Researcher: The target is an ester cyclase from Hyphomonas sp.: FAHPRYEMHGGGQVFDGEAAVRRYFELSRTPFPDQDNEIISIAVDEATDKLLVEFWLTGTHTGPLQVGKTMIEPTGRRFKVRMAATFEFAPGSDRIICERPYYDQGAVLRALDLV

The starting binder is a nanobody, numbered sequentially along its chain: QVQLVESGGGLVQAGGSLRLACIASGRISDPNLLAWFRQAPGKEREFVAAIDVRNGNTYYGESVKGRFTISRDNAKNTVYLQMNRLKPEDTAVYFCAALELLFGILGGPELEVFWGQGTQVTVSS

Backbone model:
Amino acid sequence: FAHPRYEMHGGGQVFDGEAAVRRYFELSRTPFPDQDNEIISIAVDEATDKLLVEFWLTGTHTGPLQVGKTMIEPTGRRFKVRMAATFEFAPGSDRIICERPYYDQGAVLRALDLV
Amino acid sequence: QVQLVESGGGLVQAGGSLRLACIASGRISDPNLLAWFRQAPGKEREFVAAIDVRNGNTYYGESVKGRFTISRDNAKNTVYLQMNRLKPEDTAVYFCAALELLFGILGGPELEVFWGQGTQVTVSS
């Protein structure tokens, strides 16, 4: 049940939504400035034309991490967690959106020994 | 901003070959993949092939596997699609794309795409 990925837009402001989405992802690197993705595989579901992407998410906890109202100071620990997601075209668009993520949000916290 | 410019499209008889090229220019975050998609009339764009820009791994759609080869010239920032044994069903506008996989801890993954303008490939029987 991670976030189904929608195009972040308010009607005719798709390009503003794109800039906001990219800025959000750039800011989300604050706790893990070396965060990186390594592609494992890409497949196409022929029936639906969706892309399934599997990847490793890696990083080191070297910046402050906000969890709810709690700020967790850097632990210096590394994580490497396996993730997947399906992607599709947004309706009537050439933008690709995440249709369904397949990841355990707690996996990063467990890899950092925070739970 | 990235700009992607495709070339090499044209008319070819079934069984023939064509080589598409895509030159990437401008400055972007590091894309994970350079890819080709295609769009036939009345259909959605579909994935054709991708190459991982860091390790060179390649990925293919099932309908082109064994016939098409994606490759990259790192020095020229150019990606190629060699299309062999072309069929009329391969007729489409072919789009070069740069794909960046993004992840936010609360928002999850996103696949940001930058498209070229497309080049027409027509395969006659």

Modeller: All structures and effects on binding here are computed, so they are presumably reasonable guesses, but none is a measurement.

Researcher: The first trial is I105A, in the binder's CDR3. Should it bind worse than the starting design?

Modeller: Yes, it is predicted to bind worse. Isoleucine rests against V108 on a target helix. Alanine keeps that contact, reaches the target's F32 and F79, and forms a backbone hydrogen bond to Q35. Those gains don't explain the decline, though a methyl group may bury too little hydrophobic surface. The starting design remains the incumbent.

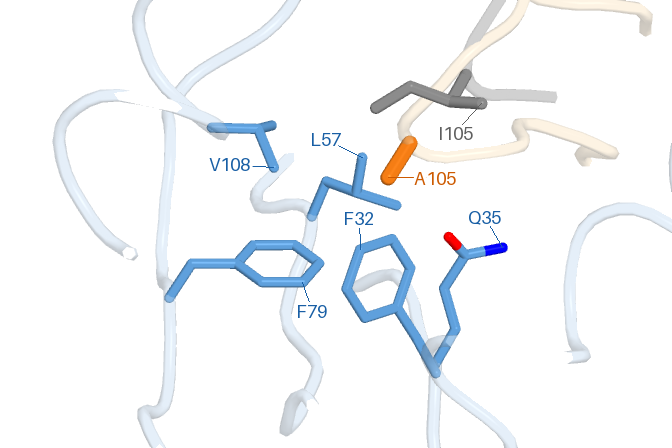
I105A near target F32, Q35, F79 and V108, with the old side chain gray, the new one orange and target residues blue. Throughout, dashed lines are the polar contacts of just the one model drawn; some don't hold up in repeat predictions, and the text doesn't count them.

Researcher: What does Y59H, in CDR2, do to affinity?

Modeller: It lowers predicted affinity sharply. Tyrosine lies across I39, S41 and I42 on a target strand, whereas the histidine variant has no reliable docking position. A smaller, more polar ring probably covers those isoleucines poorly.

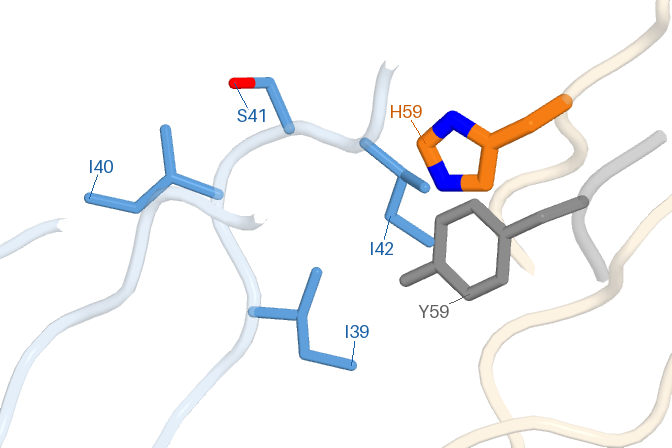
Y59H beside target I39, S41 and I42.

Researcher: Is P109Q, in CDR3, beneficial, detrimental or neutral?

Modeller: Strongly detrimental, by prediction. Proline nestles among the target's F55, A85, P101 and Y103. Glutamine only grazes that area, the binder shifts, and its F103 loses a backbone hydrogen bond to target Q35. A flexible polar chain seems ill suited to this largely nonpolar pocket.

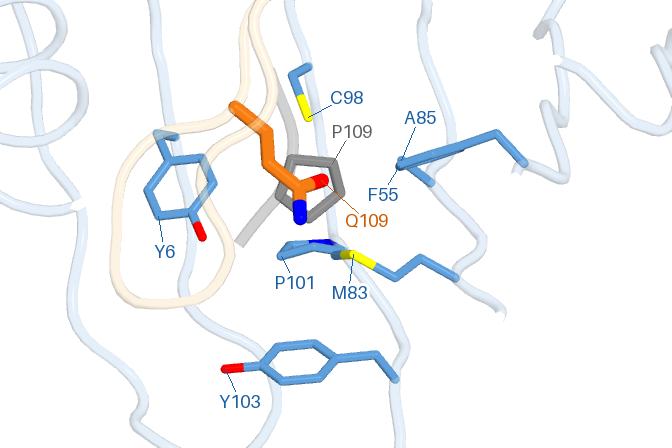
P109Q among target F55, A85, P101 and Y103.

Researcher: With S29E, in CDR1, does the binder become less sticky?

Modeller: No, it is predicted to be about equally sticky. Serine hydrogen-bonds to the target's R22. Glutamate could in principle pair with that arginine, but makes no lasting contact. The serine's bond appears dispensable, though the swap gains nothing and is not kept.

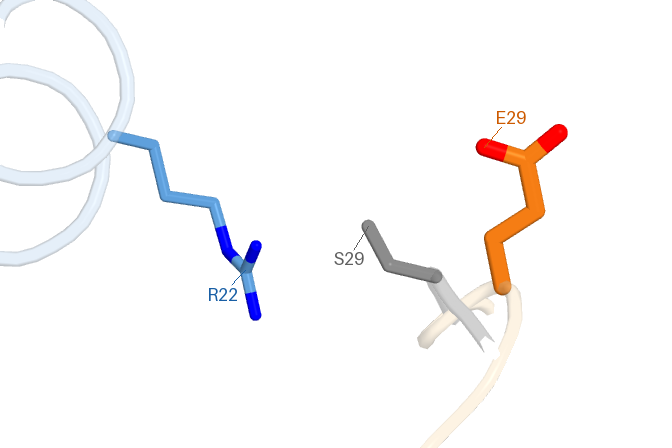
S29E and target R22.

Researcher: Is L102I, in CDR3, bad news for binding?

Modeller: Yes, very bad news in the prediction. Leucine leans on F25 of a target helix, and with isoleucine the complex has no dependable arrangement. The two are equal in size, so shape is the likely issue: isoleucine branches right next to the backbone.

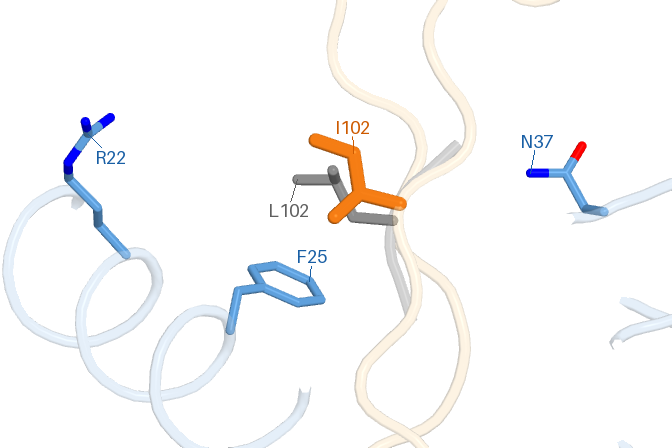
L102I near target R22, F25 and N37.

Researcher: Should E110D, also in CDR3, bind worse than the incumbent?

Modeller: Yes, far worse, as modelled. Glutamate also lies against target F25, and the aspartate variant cannot be placed with confidence. The charge is unchanged, which suggests that the extra methylene matters, perhaps by meeting the ring while holding the carboxylate farther out.

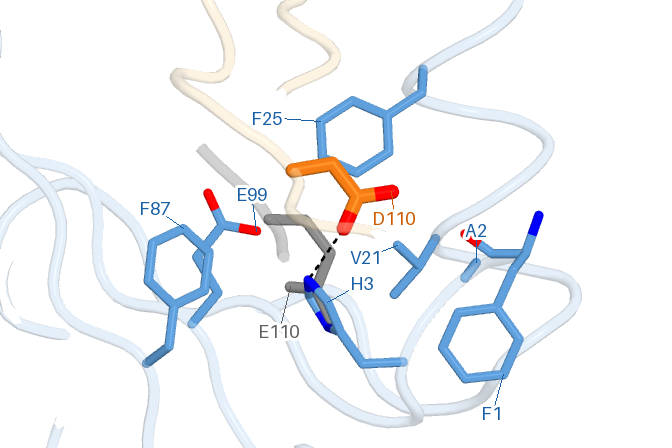
E110D near target V21, F25 and F87.

Researcher: Tell me what P109F does to affinity.

Modeller: It lowers computed affinity greatly. Phenylalanine touches the target's M83 and P101 but gives up proline's contacts with F55, A85 and Y103. The binder moves, and again loses the bond from its F103 to target Q35. Hydrophobicity is evidently not enough, and the ring may be too bulky.

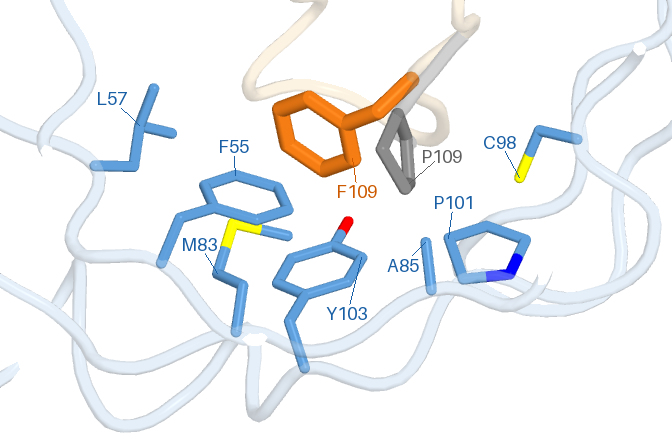
P109F among target F55, M83, A85, P101 and Y103.

Researcher: Choose a label for L111P, in CDR3: beneficial, detrimental or neutral.

Modeller: Detrimental, with a large predicted loss. Leucine sits against F87 and I96 on the target's strands, while the proline variant yields no trustworthy complex. Proline has less reach and restricts the backbone, and either could be responsible.

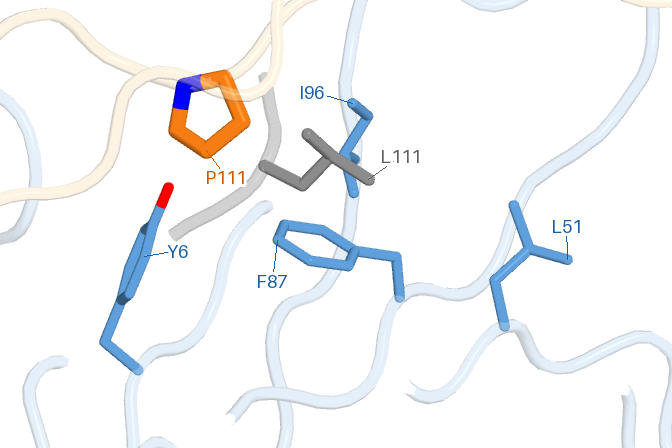
L111P beside target F87 and I96.

Researcher: Does R54G, in CDR2, make the binder less sticky?

Modeller: Yes, much less sticky, according to the prediction. Arginine forms a salt bridge with target D36 and a hydrogen bond to the backbone of N37. Glycine has no side chain to do either, and the binder's placement becomes uncertain. This looks like a polar anchor.

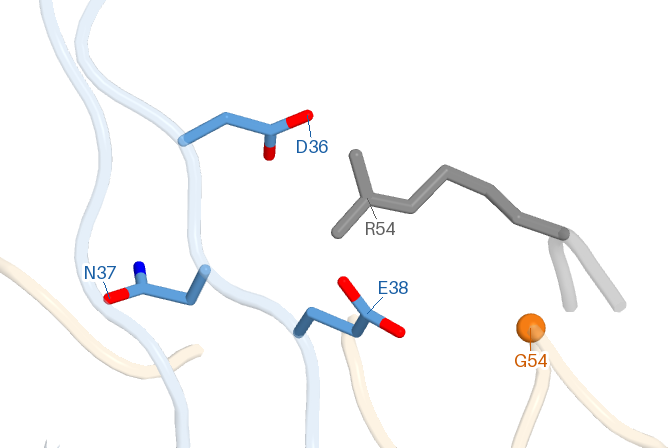
R54G beside target D36, N37 and E38.

Researcher: Would L101I, in CDR3, be bad news?

Modeller: Yes, binding is expected to suffer badly. Leucine fits against the target's N37, F55 and F87, and its backbone hydrogen-bonds to N37. With isoleucine, no convincing binding mode emerges. Branching near the backbone may disturb both the fit and that bond.

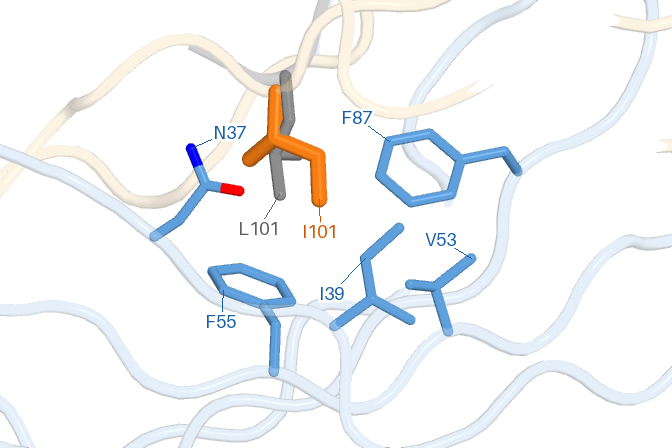
L101I near target N37, F55 and F87.

Researcher: Should the P109A variant bind worse than the incumbent?

Modeller: Yes, it is predicted to be worse, though less severely than glutamine or phenylalanine. Alanine trades proline's contacts for the target's F87 and C98, and the binder's L101 and F103 lose their backbone bonds to target N37 and Q35. Taken together, these swaps suggest that proline supplies both a compact fit and a useful loop shape.

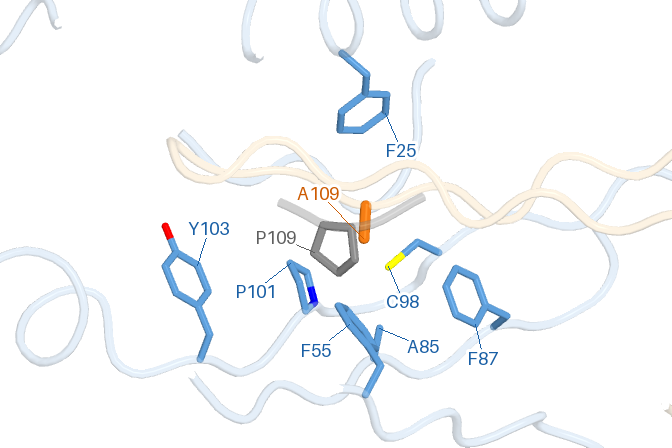
P109A among target F55, A85, F87, C98 and P101.

Researcher: What does L102R do to affinity?

Modeller: Predicted affinity falls steeply. In place of leucine's contact with target F25, there is no credible docked arrangement. A long, charged side chain is probably a poor substitute on this hydrophobic spot, especially with the target's R22 nearby.

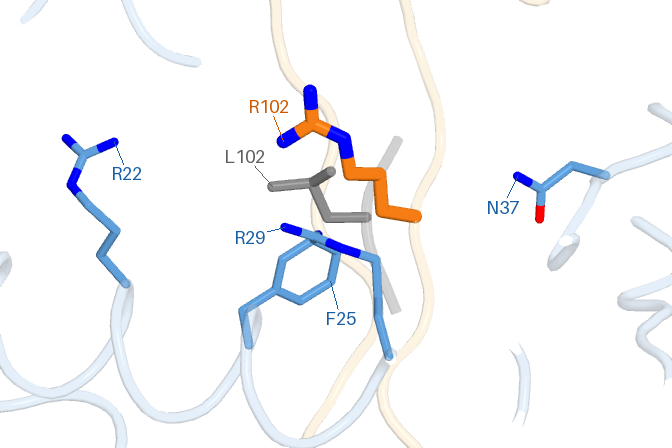
L102R near target R22, F25 and R29.

Researcher: Which label suits E112P, in CDR3: beneficial, detrimental or neutral?

Modeller: Heavily detrimental, as computed. Glutamate makes a salt bridge with target R22. Proline loses it and only brushes the target's D94 and R95 as the binder repositions. Both the missing charge and the constrained backbone could contribute.

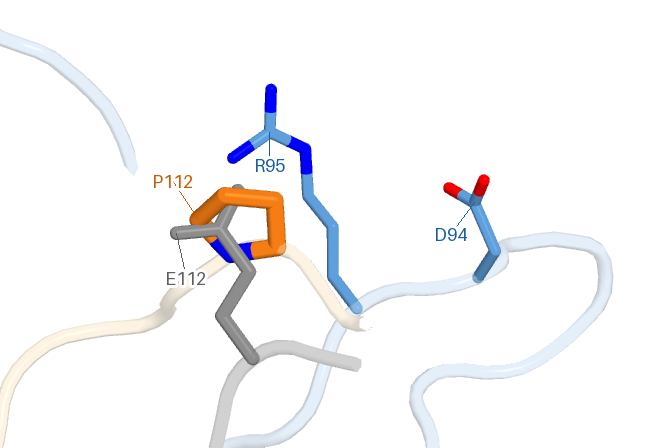
E112P near target D94 and R95, with the old binder laid onto the new pose.

Researcher: With F103A, in CDR3, does the binder become less sticky?

Modeller: No, it is predicted to become stickier. Phenylalanine contacts the target's L57, M83 and Y103, with a backbone bond to Q35, while alanine simply touches F55. Elsewhere, binder N32 gains a hydrogen bond to target N37, L33 reaches target I39, and I105 reaches target F32, although G107 loses its backbone bond to target Y24. Removing the ring may let the loops settle better. This variant becomes the incumbent.

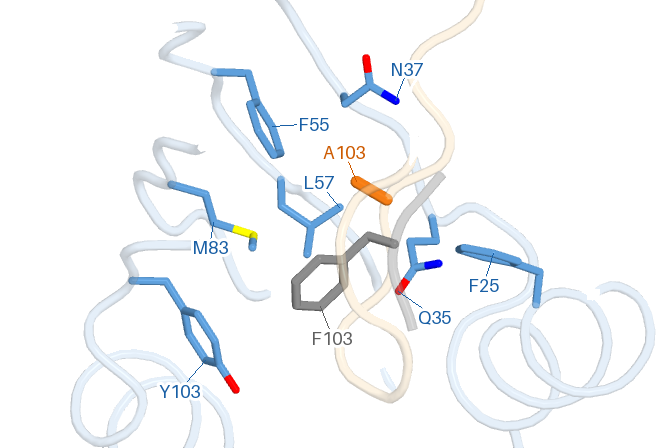
F103A among target Q35, F55, L57, M83 and Y103.

Researcher: On that background, is L106F, in CDR3, bad news?

Modeller: No, the prediction is neither good nor bad. Leucine now touches the target's S28 and P31, whereas phenylalanine reaches M8 and L65. Binder I105 loses a backbone bond to target Q35, and P109 loses touch with target P101. The gains and losses may cancel, and leucine stays.

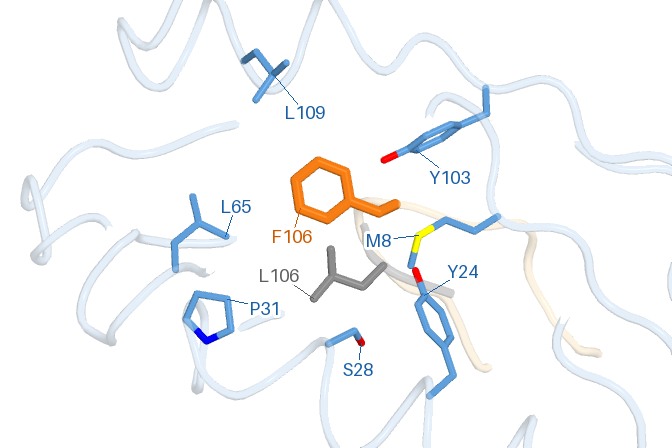
L106F among target M8, S28, P31 and L65.

Researcher: Should L102Y bind worse than the incumbent?

Modeller: Yes, worse in the prediction. Tyrosine meets target F25 just as leucine does, so the contacts don't explain the drop. With isoleucine and arginine also losing earlier, the site seems to prefer leucine's particular shape.

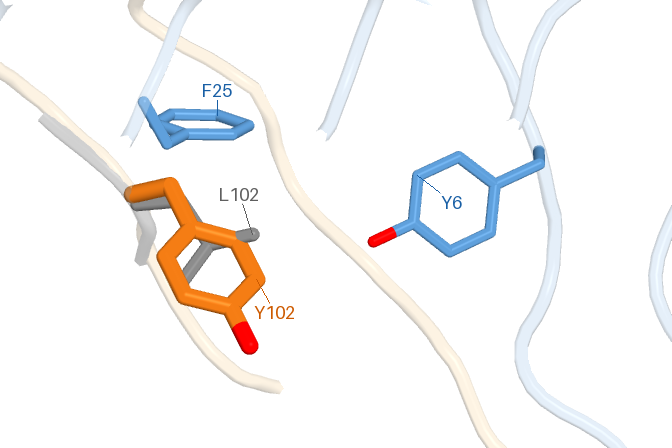
L102Y near target Y6 and F25.

Researcher: Tell me what E112D does to affinity.

Modeller: It raises predicted affinity. Aspartate keeps the salt bridge to target R22, despite lying near the like-charged E18, and binder L106 gains a contact with target L112. The shorter side chain may hold the bridge with a better-seated loop, whereas proline abolished it. The swap joins F103A in the incumbent.

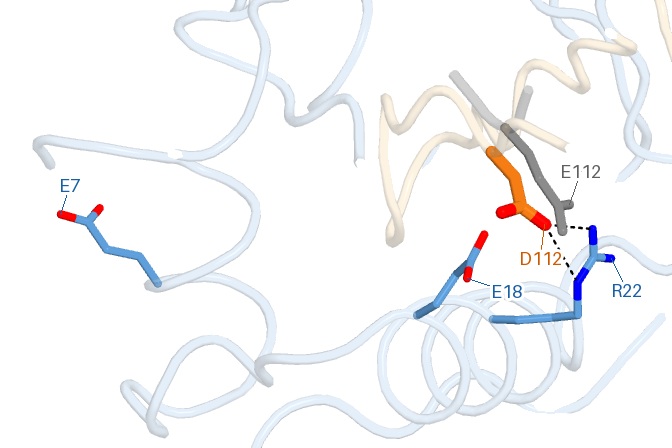
E112D near target E18 and R22.

Researcher: Is N32Q, in CDR1, beneficial, detrimental or neutral?

Modeller: Neutral, by prediction. Both amides hydrogen-bond to target N37, so the extra length seems tolerated, although the binder's framework F37 loses contact with target L51. The incumbent keeps asparagine.

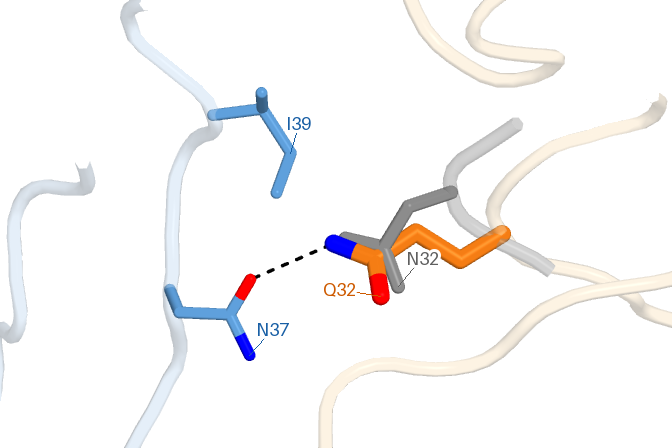
N32Q beside target N37 and I39.

Researcher: Which design is best overall?

Modeller: The one carrying F103A and E112D, which is predicted to bind far better than the start, with a confidently modelled interface: QVQLVESGGGLVQAGGSLRLACIASGRISDPNLLAWFRQAPGKEREFVAAIDVRNGNTYYGESVKGRFTISRDNAKNTVYLQMNRLKPEDTAVYFCAALELLAGILGGPELDVFWGQGTQVTVSS

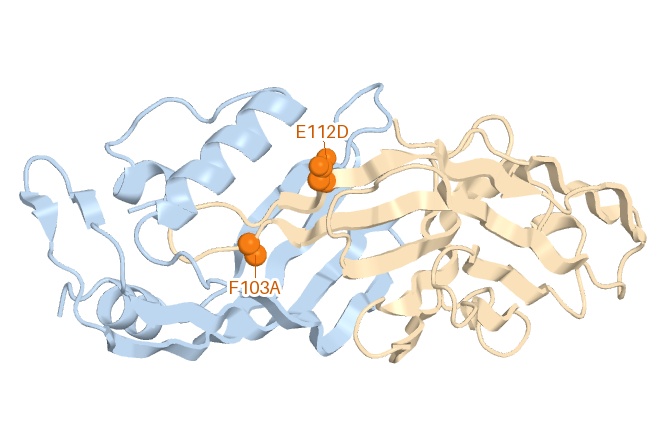
The whole final complex, with the target pale blue, the binder pale orange and side chains that differ from the start as orange spheres.

Researcher: What does this target want from a binder?

Modeller: The predictions favor closely fitted hydrophobic side chains, mostly from CDR3. That means binder leucines at 101, 102 and 111 against the target's F55, F25, F87 and I96, proline at 109 by target A85 and P101, and isoleucine over alanine at 105. Position 103 does better with a small side chain, and 110 with glutamate's length. In CDR2, tyrosine at 59 is favored over the target's I42 strand. The framework's F37, F47 and W115 also cover target L51 and F89, though their contribution is untested.

The favored charges are arginine at binder position 54 for target D36, and an acid at 112, preferably aspartate, for target R22. Positions 29, 32 and 106 tolerate the swaps tried without improving. The predictions argue against replacing P109, introducing proline at 111 or 112, removing R54, or assuming that isoleucine can stand in for leucine at 101 or 102.